# Shaping a minibinder for a bacterial prolyl isomerase

Let's begin with a tryptophan, whose broad ring can both pack against a partner and donate a hydrogen bond. It sits on a helix of our target, a bacterial peptidyl-prolyl cis-trans isomerase, facing a 63-residue minibinder. Every structure and binding effect here is computed, and none is measured.

Here is the target: MPTTATINTPKGTIEIELFAEDCPETVGNWVKLAKDGFYDGLKFHRVIADFMIQGGCPLGTGTGDPGYKFDDEPSALAKKHTGPGILSMANAGPNTNGSQFFITHVACPWLDGKHGVFGKVTSGQNVVDTIAQGDTMDKVTINEG

And here is the starting binder: MTEKEAKKLIEDVIEAVDLLAEDGPPYSKKAKEEIVAFLKRYFKKHGVPEDLAKEYLEKFKKK

Structure prediction before any mutation:
């Protein structure tokens, strides 16, 4: 059974497969934050229709972090932004991963090798596609099988 | 859509692209080509007037 996440939003539910075996560092960080309730109530603070939704900033501004940064995981960087529903880490350059992440609406190949991909949407891409700026992650739940 | 609305839409998407890009401007040749291809599709899908889209794409290519 794969590690999965459920994100409840005002627009509906997003189900995500997390690549826990391939990307233990990146997935481990995100899962720990989710289990600690870090993401609960945070917003998608940057939403560009037909591009991506970005969230996970504790300040809701894009400038926050969880109090630490961690290095790029080579296995996550090796994965590609091939289409809609790619879950990937936002950053401010090499080795600056924190809590912020984005989910794609479309392929973003210019991000390949620069943002660590650590999951994919398995259900609820229609919800991802309808998220508006300011919509909240009401609850993020981890299911480890 | 008005010219003002189109400019805001263009500026917002380009800002988002720049903020997500690890290297940011200046972009590598490959990244620039991929972003330009995405922006062309984006502007067409969102109904950006062709002359305005061309103007902003030319400006982007100089980054």
């Amino acid at each position: 059974m794969p590690t999965t996440a459920t994100i409840n939003t005002p627009k509906g539910t997003i189900e995500i497969e997390l690549f826990a075996e391939d990307c233990p560092e990146t997935v481990g960080n995100w899962v720990k934050l989710a289990k600690d309730g870090f993401y609960d109530g945070l917003k998608f603070h940057r939403v560009i229709a037909d591009f991506m939704i970005q969230g996970g900033c504790p300040l809701g501004t894009g400038t926050g972090d969880p109090g630490y940064k961690f290095d790029d995981e080579p296995s996550a960087l090796a994965k590609k932004h091939t289409g809609p529903g790619i879950l990937s880490m936002a950053n401010a350059g090499p080795n600056t991963n924190g809590s912020q992440f984005f989910i794609t609406h479309v392929a973003c190949p210019w991000l390949d090798g620069k943002h660590g991909v650590f999951g994919k949407v398995t259900s609820g891409q229609n919800v991802v596609d309808t998220i508006a700026q300011g919509d909240t992650m009401d609850k993020v739940t981890i299911n480890e099988g | 859509m008005t010219e003002k609305e189109a400019k805001k839409l263009i500026e917002d998407v380009i800002e988002a692209v720049d903020l997500l890009a690890e290297d940011g401007p200046p972009y590598s040749k490959k990244a620039k080509e991929e972003i330009v291809a995405f922006l062309k599709r984006y502007f067409k899908k969102h109904g950006v007037p062709e002359d305005l889209a061309k103007e902003y794409l030319e400006k982007f290519k100089k980054k």

That tryptophan is the target's Trp110, and it meets the binder's second helix. The first helix lies against the target's Ile48 and Phe51, while the connecting loop passes the target's Lys114. Each trial changes the binder and compares it with the baseline, our best design so far.

## Trial 1: glutamate 22 to valine, histidine 46 to glutamine

Against the baseline, this variant loses heavily on predicted affinity. The binder's Glu22, in the loop, lies against the target's Gly93, Pro94 and Lys114, while His46, on the second helix, hydrogen-bonds to the target's Asp50. The variant cannot be placed reliably, so we cannot say which change matters.

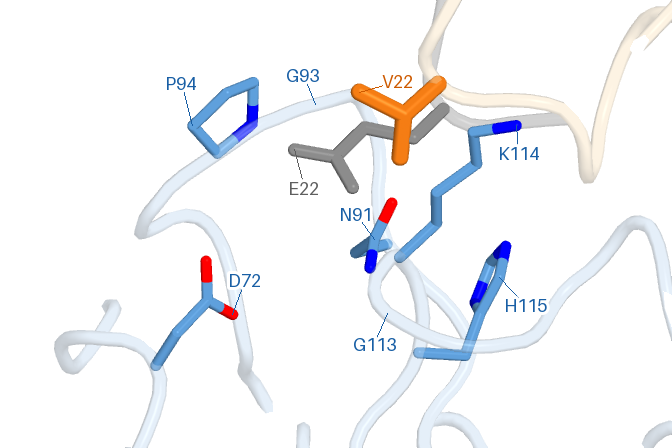
Glutamate 22 to valine near the target's Pro94 and Lys114, with the old side chain gray, the new one orange and target residues blue. Only one of the repeated predictions is pictured each time, with dashes for its possible hydrogen bonds; the text goes by what most predictions agree on, which may be fewer bonds.

## Trial 2: valine 13 to tyrosine, glutamate 22 to alanine

Assuming the binder acquires Tyr13 and Ala22, we expect a far less stable complex. Val13, on the first helix, rests on the target's Ile48. A tyrosine ring may be too bulky there, but with no dependable pose and the loop also changed, that remains a guess.

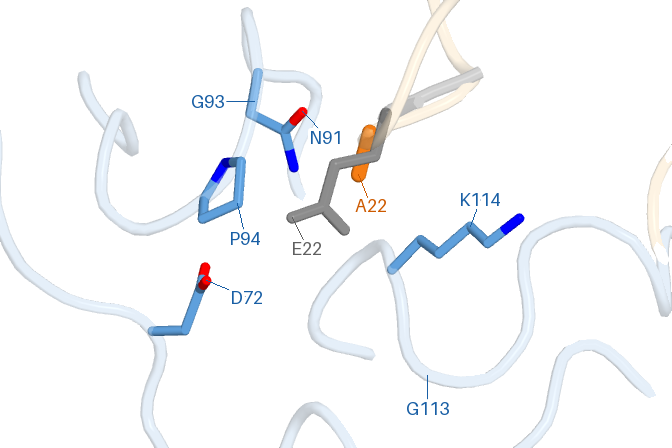
Glutamate 22 to alanine near the target's Gly93, Pro94 and Lys114.

## Trial 3: glutamate 22 to lysine, tyrosine 42 to alanine

The predicted verdict on this pair is sharply reduced binding. Again no clear arrangement emerges. Lys22 could repel the target's Lys114, and Ala42 removes a second-helix ring that covers the target's Ile48 and Asp50.

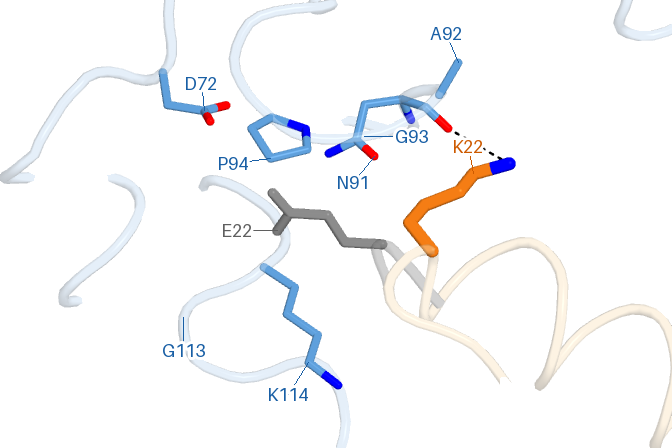
Glutamate 22 to lysine near the target's Asp72, Pro94 and Lys114.

## Trial 4: alanine 31 to glutamate, isoleucine 35 to valine

This variant loses to the baseline on computed affinity. Both second-helix positions now touch the target's Trp110. Glu31 forms a salt bridge with the target's Lys114, but the binder's Asp23 loses its own. Perhaps we have merely traded bridges while trimming the hydrophobic cover on the tryptophan.

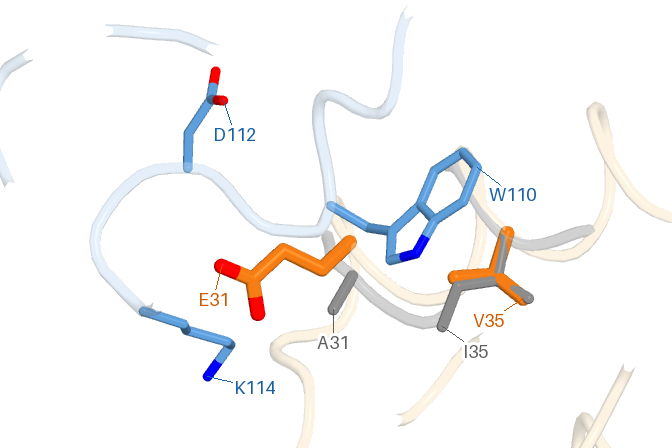
Alanine 31 to glutamate and isoleucine 35 to valine near the target's Trp110 and Lys114.

## Trial 5: alanine 16 to methionine, isoleucine 35 to methionine

With both methionines, the modelled complex is less stable. On the first helix, Met16 keeps alanine's contacts with the target's Ile48 and Phe51 and also reaches Arg46 and Met52. Met35 stays on the target's Trp110. The interface grows, so the contacts don't explain the loss.

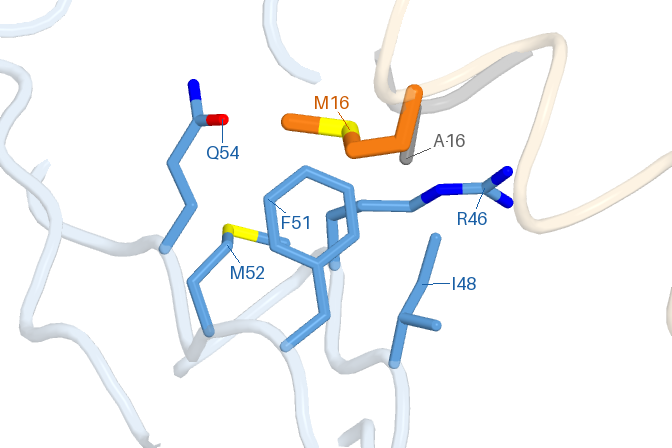
Alanine 16 to methionine among the target's Arg46, Ile48, Phe51 and Met52.

## Trial 6: alanine 16 to methionine, aspartate 23 to glutamate

The computed verdict on Met16 with Glu23 is reduced binding. Methionine sits as before, while the longer acid in the loop drops the salt bridge to the target's Lys114. Met16 falls under suspicion, although we never see it alone.

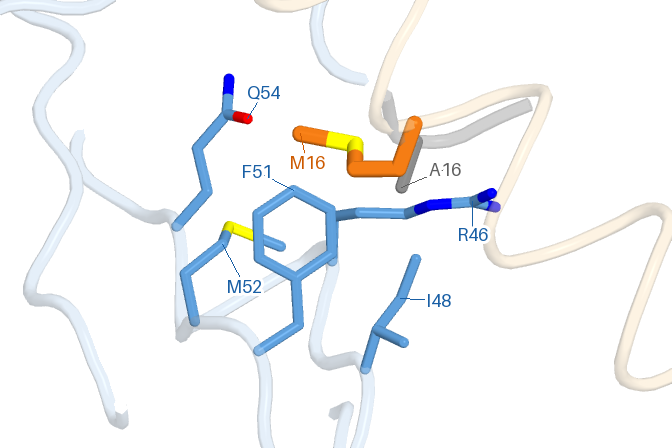
Alanine 16 to methionine beside the target's Arg46, Met52 and Gln54.

## Trial 7: leucine 20 to tyrosine, glutamate 22 to isoleucine

Against the baseline, this pair loses on predicted affinity. Leu20, on the first helix, nestles among the target's Phe51, Met52, Phe102 and Leu111. Tyrosine gives up that packing for a hydrogen bond to the target's Gln54, probably a poor exchange. Ile22 touches only the target's Lys114.

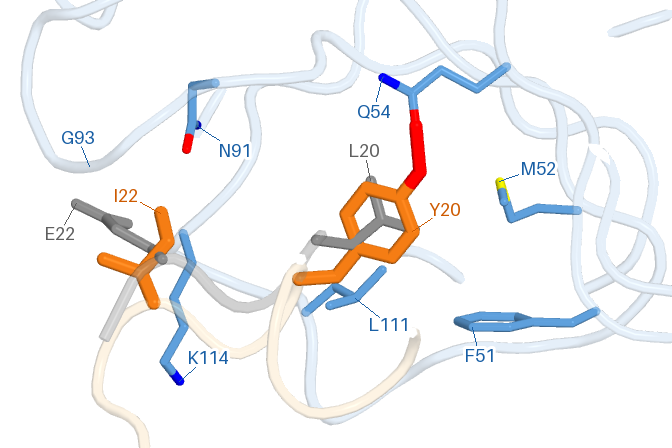
Leucine 20 to tyrosine and glutamate 22 to isoleucine near the target's Phe51, Gln54 and Lys114.

## Trial 8: aspartate 12 to arginine, glutamate 22 to glycine

Give the binder Arg12 and Gly22, and we expect a more stable complex. On the first helix, Asp12 only grazes the target's Ile48, whereas arginine lies against it and hydrogen-bonds to the target's Gln133 and Val47 backbone. Gly22 trades side-chain packing for a backbone hydrogen bond to the target's His115, perhaps through added flexibility. Either change could be responsible, and both enter the baseline.

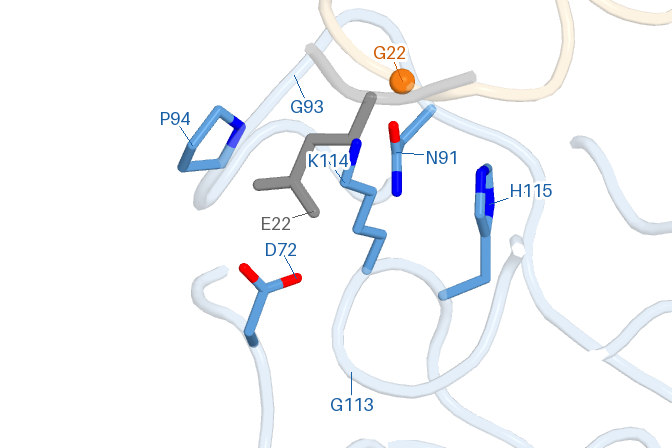
Glutamate 22 to glycine near the target's Gly93, Lys114 and His115.

## Trial 9: valine 17 to glutamine, alanine 21 to isoleucine

The predicted verdict here is greatly reduced binding. On the first helix, Gln17 keeps valine's contact with the target's Phe51 and adds a hydrogen bond to Trp110. Ile21 presses on the target's Lys114, which alanine only brushes, and Gly22 loses its hydrogen bond. Crowding, or a polar group in greasy surroundings, may be the cost.

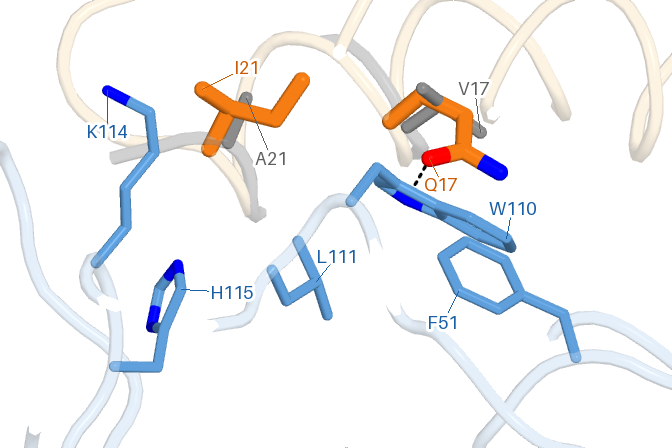
Valine 17 to glutamine and alanine 21 to isoleucine near the target's Phe51, Trp110 and Lys114.

## Trial 10: alanine 16 to glutamine, tyrosine 42 to phenylalanine

This variant beats the baseline on modelled affinity. Gln16 packs much as methionine does, but its amide also hydrogen-bonds to the target's Arg46 and Gln54, which plausibly suits this partly polar spot. Phe42 stays on the target's Ile48 and Asp50, giving up tyrosine's hydrogen bond to the Ala49 backbone. The binder's Glu15 gains a salt bridge to the target's Arg46. We carry both changes forward.

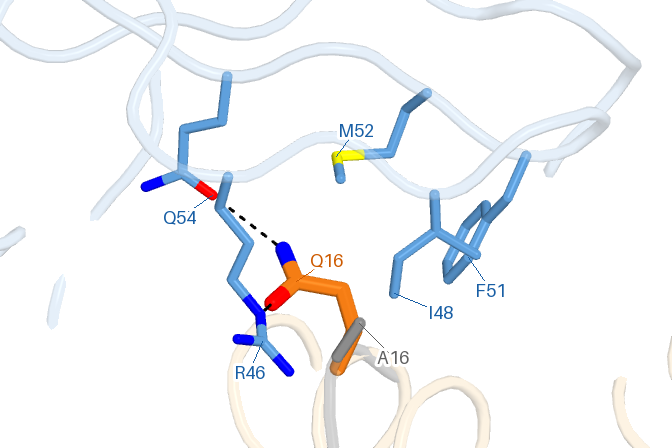
Alanine 16 to glutamine near the target's Arg46, Phe51 and Gln54.

## Trial 11: leucine 20 to proline, alanine 21 to arginine

Assuming the binder takes Pro20 and Arg21, the predicted complex is far less stable. No trustworthy pose appears. Proline shrinks the hydrophobic anchor and may distort the helix, while arginine puts positive charge near the target's Lys114.

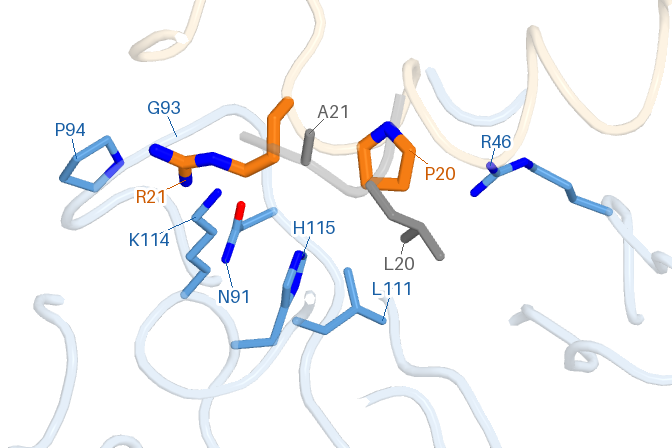
Leucine 20 to proline and alanine 21 to arginine near the target's Leu111, Lys114 and His115.

## Trial 12: glutamine 16 to aspartate, phenylalanine 42 to tyrosine

The computed verdict on this pair is much weaker binding. Asp16 forms a salt bridge with the target's Arg46, displacing Glu15's, but no longer reaches the target's Phe51, Met52 or Gln54. Tyr42 returns without its earlier hydrogen bond. Glutamine's length seems to matter more than a complementary charge.

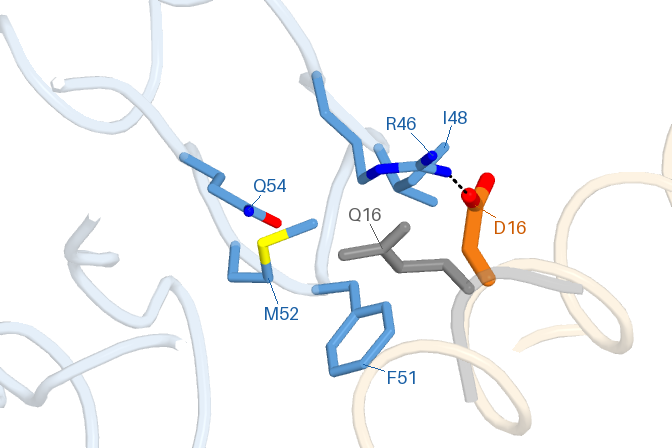
Glutamine 16 to aspartate near the target's Arg46, Ile48 and Gln54.

## Trial 13: isoleucine 35 to lysine, phenylalanine 38 to methionine

Against the baseline, this variant loses by a wide margin on predicted affinity. Both original second-helix residues cover the target's Trp110, and Phe38 also meets the target's Phe51 and Val106. The new pose is uncertain, but adding charge and removing a ring probably disrupts this hydrophobic cluster.

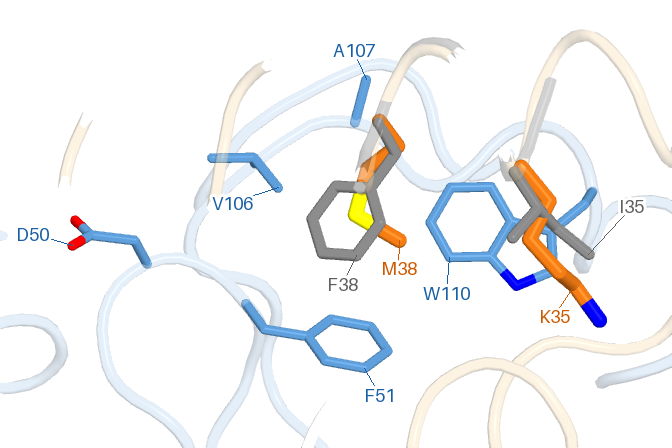
Isoleucine 35 to lysine and phenylalanine 38 to methionine, laid onto the earlier design's pose near the target's Phe51, Val106 and Trp110.

## Trial 14: valine 13 to leucine, lysine 45 to alanine

With Leu13 and Ala45, we expect a far less stable complex. No reliable placement is found. Leucine may overfill valine's space against the target's Ile48 and Phe51, and alanine cannot keep the second helix's salt bridge to the target's Asp50.

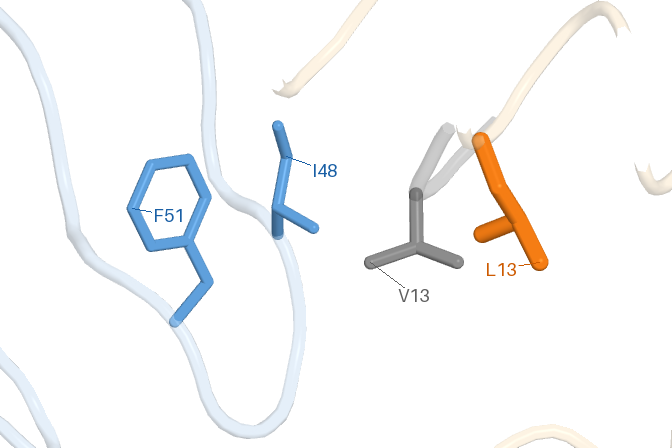
Valine 13 to leucine beside the target's Ile48 and Phe51.

## Trial 15: glutamate 15 to tyrosine, glutamate 34 to glutamine

The predicted verdict is essentially unchanged binding. Tyr15 replaces a salt bridge to the target's Arg46 with packing. On the second helix, Gln34 keeps glutamate's contacts with the target's Pro109 and Trp110, including the hydrogen bond to the tryptophan's backbone. Neither charge looks essential, unless the effects cancel. The baseline stays.

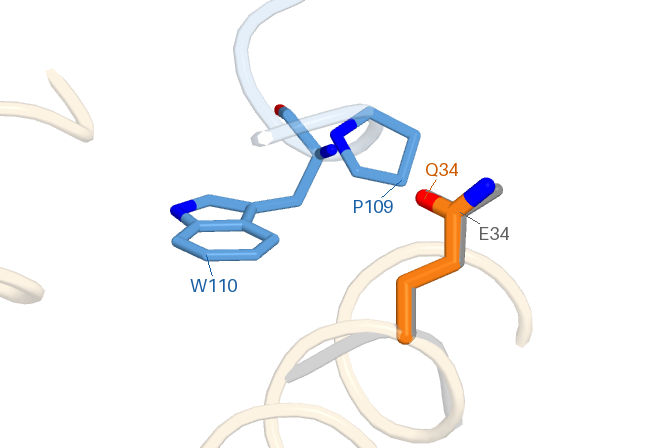
Glutamate 34 to glutamine beside the target's Pro109 and Trp110.

## Trial 16: leucine 20 to glutamine, alanine 31 to methionine

This variant falls far behind the baseline on computed affinity. Gln20 retains most of leucine's contacts and hydrogen-bonds to the target's Arg46, yet burying an amide in that hydrophobic pocket is probably costly. Met31 leans on the target's Lys114, and the binder's Val13 loses its packing.

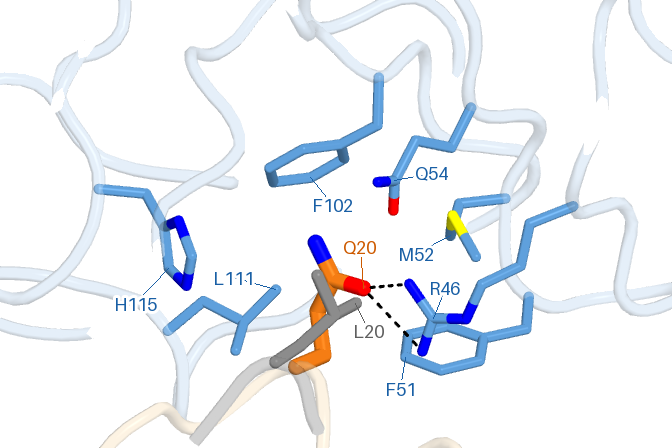
Leucine 20 to glutamine among the target's Arg46, Phe51, Phe102 and Leu111.

## Trial 17: glutamate 15 to phenylalanine, phenylalanine 42 to aspartate

Assuming the binder gains Phe15 and Asp42, the modelled complex is much less stable. We have no convincing pose. Since a ring at position 15 is tolerated in trial 15, Asp42 is the likelier cause, putting an acid beside the target's Asp50.

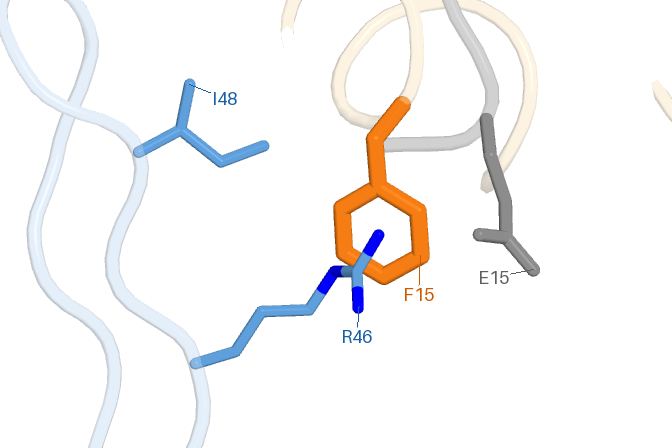
Glutamate 15 to phenylalanine, laid onto the earlier design's pose near the target's Arg46 and Ile48.

## Trial 18: glycine 22 to alanine, lysine 45 to methionine

The computed verdict on this pair is reduced binding. Ala22, like glycine, only skims the target's loop around Gly93. Met45 still touches the target's Asp50 but cannot form lysine's salt bridge, the most visible explanation.

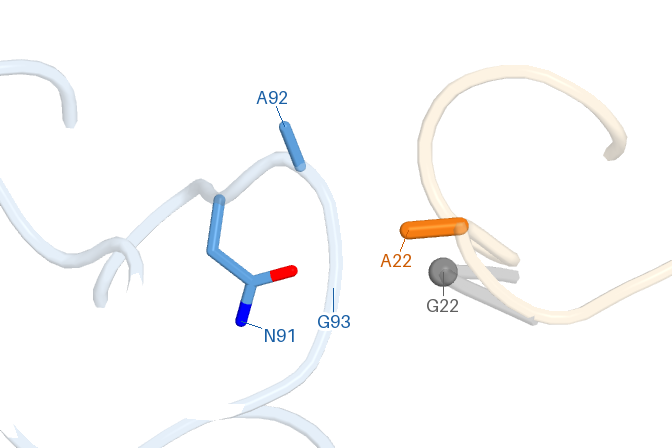
Glycine 22 to alanine near the target's Asn91, Ala92 and Gly93.

## Trial 19: arginine 12 to aspartate, valine 17 to methionine

Against the baseline, this variant wins on predicted affinity. Restoring Asp12 sacrifices arginine's side-chain contacts but removes a positive charge close to the target's Arg46. Met17 spans the target's Phe51 and Trp110, as glutamine does, but without a polar tip. The binder's loop also gains backbone hydrogen bonds to the target's Ala92 and Lys114. We cannot divide the credit, and we keep both changes.

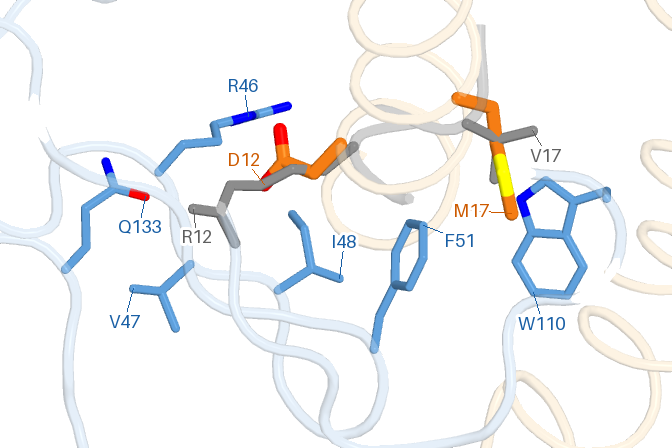
Arginine 12 to aspartate and valine 17 to methionine near the target's Arg46, Phe51 and Trp110.

## What this target wants

That gives us our best design: MTEKEAKKLIEDVIEQMDLLAGDGPPYSKKAKEEIVAFLKRFFKKHGVPEDLAKEYLEKFKKK

It differs from the start at Gln16, Met17, Gly22 and Phe42. Its interface is modelled with confidence, and its predicted binding is far better.

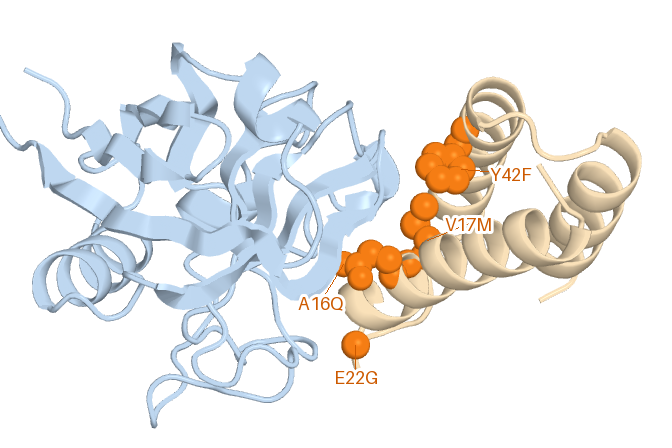
The final complex, with the target pale blue, the binder pale orange and side chains that differ from the start as orange spheres.

Changes always come in pairs here, so single-position preferences are inferences. The predictions favor a hydrophobic center: the binder's Leu20 in the pocket by the target's Phe102, compact Val13 on the target's Ile48, and the binder's Met17, Ile35 and Phe38 around the target's Trp110.

Around that center, they favor a long, neutral hydrogen-bonding side chain at binder position 16, glycine at 22, an aromatic ring at 42, and Lys45 and His46 facing the target's Asp50. Binder positions 15 and 34 appear more forgiving.

They disfavor polar groups in the hydrophobic center, extra bulk at binder positions 13, 21 and 31, and like charges facing each other. Above all, they reward matching each side chain to its surroundings, since added contacts alone often leave predicted binding weaker.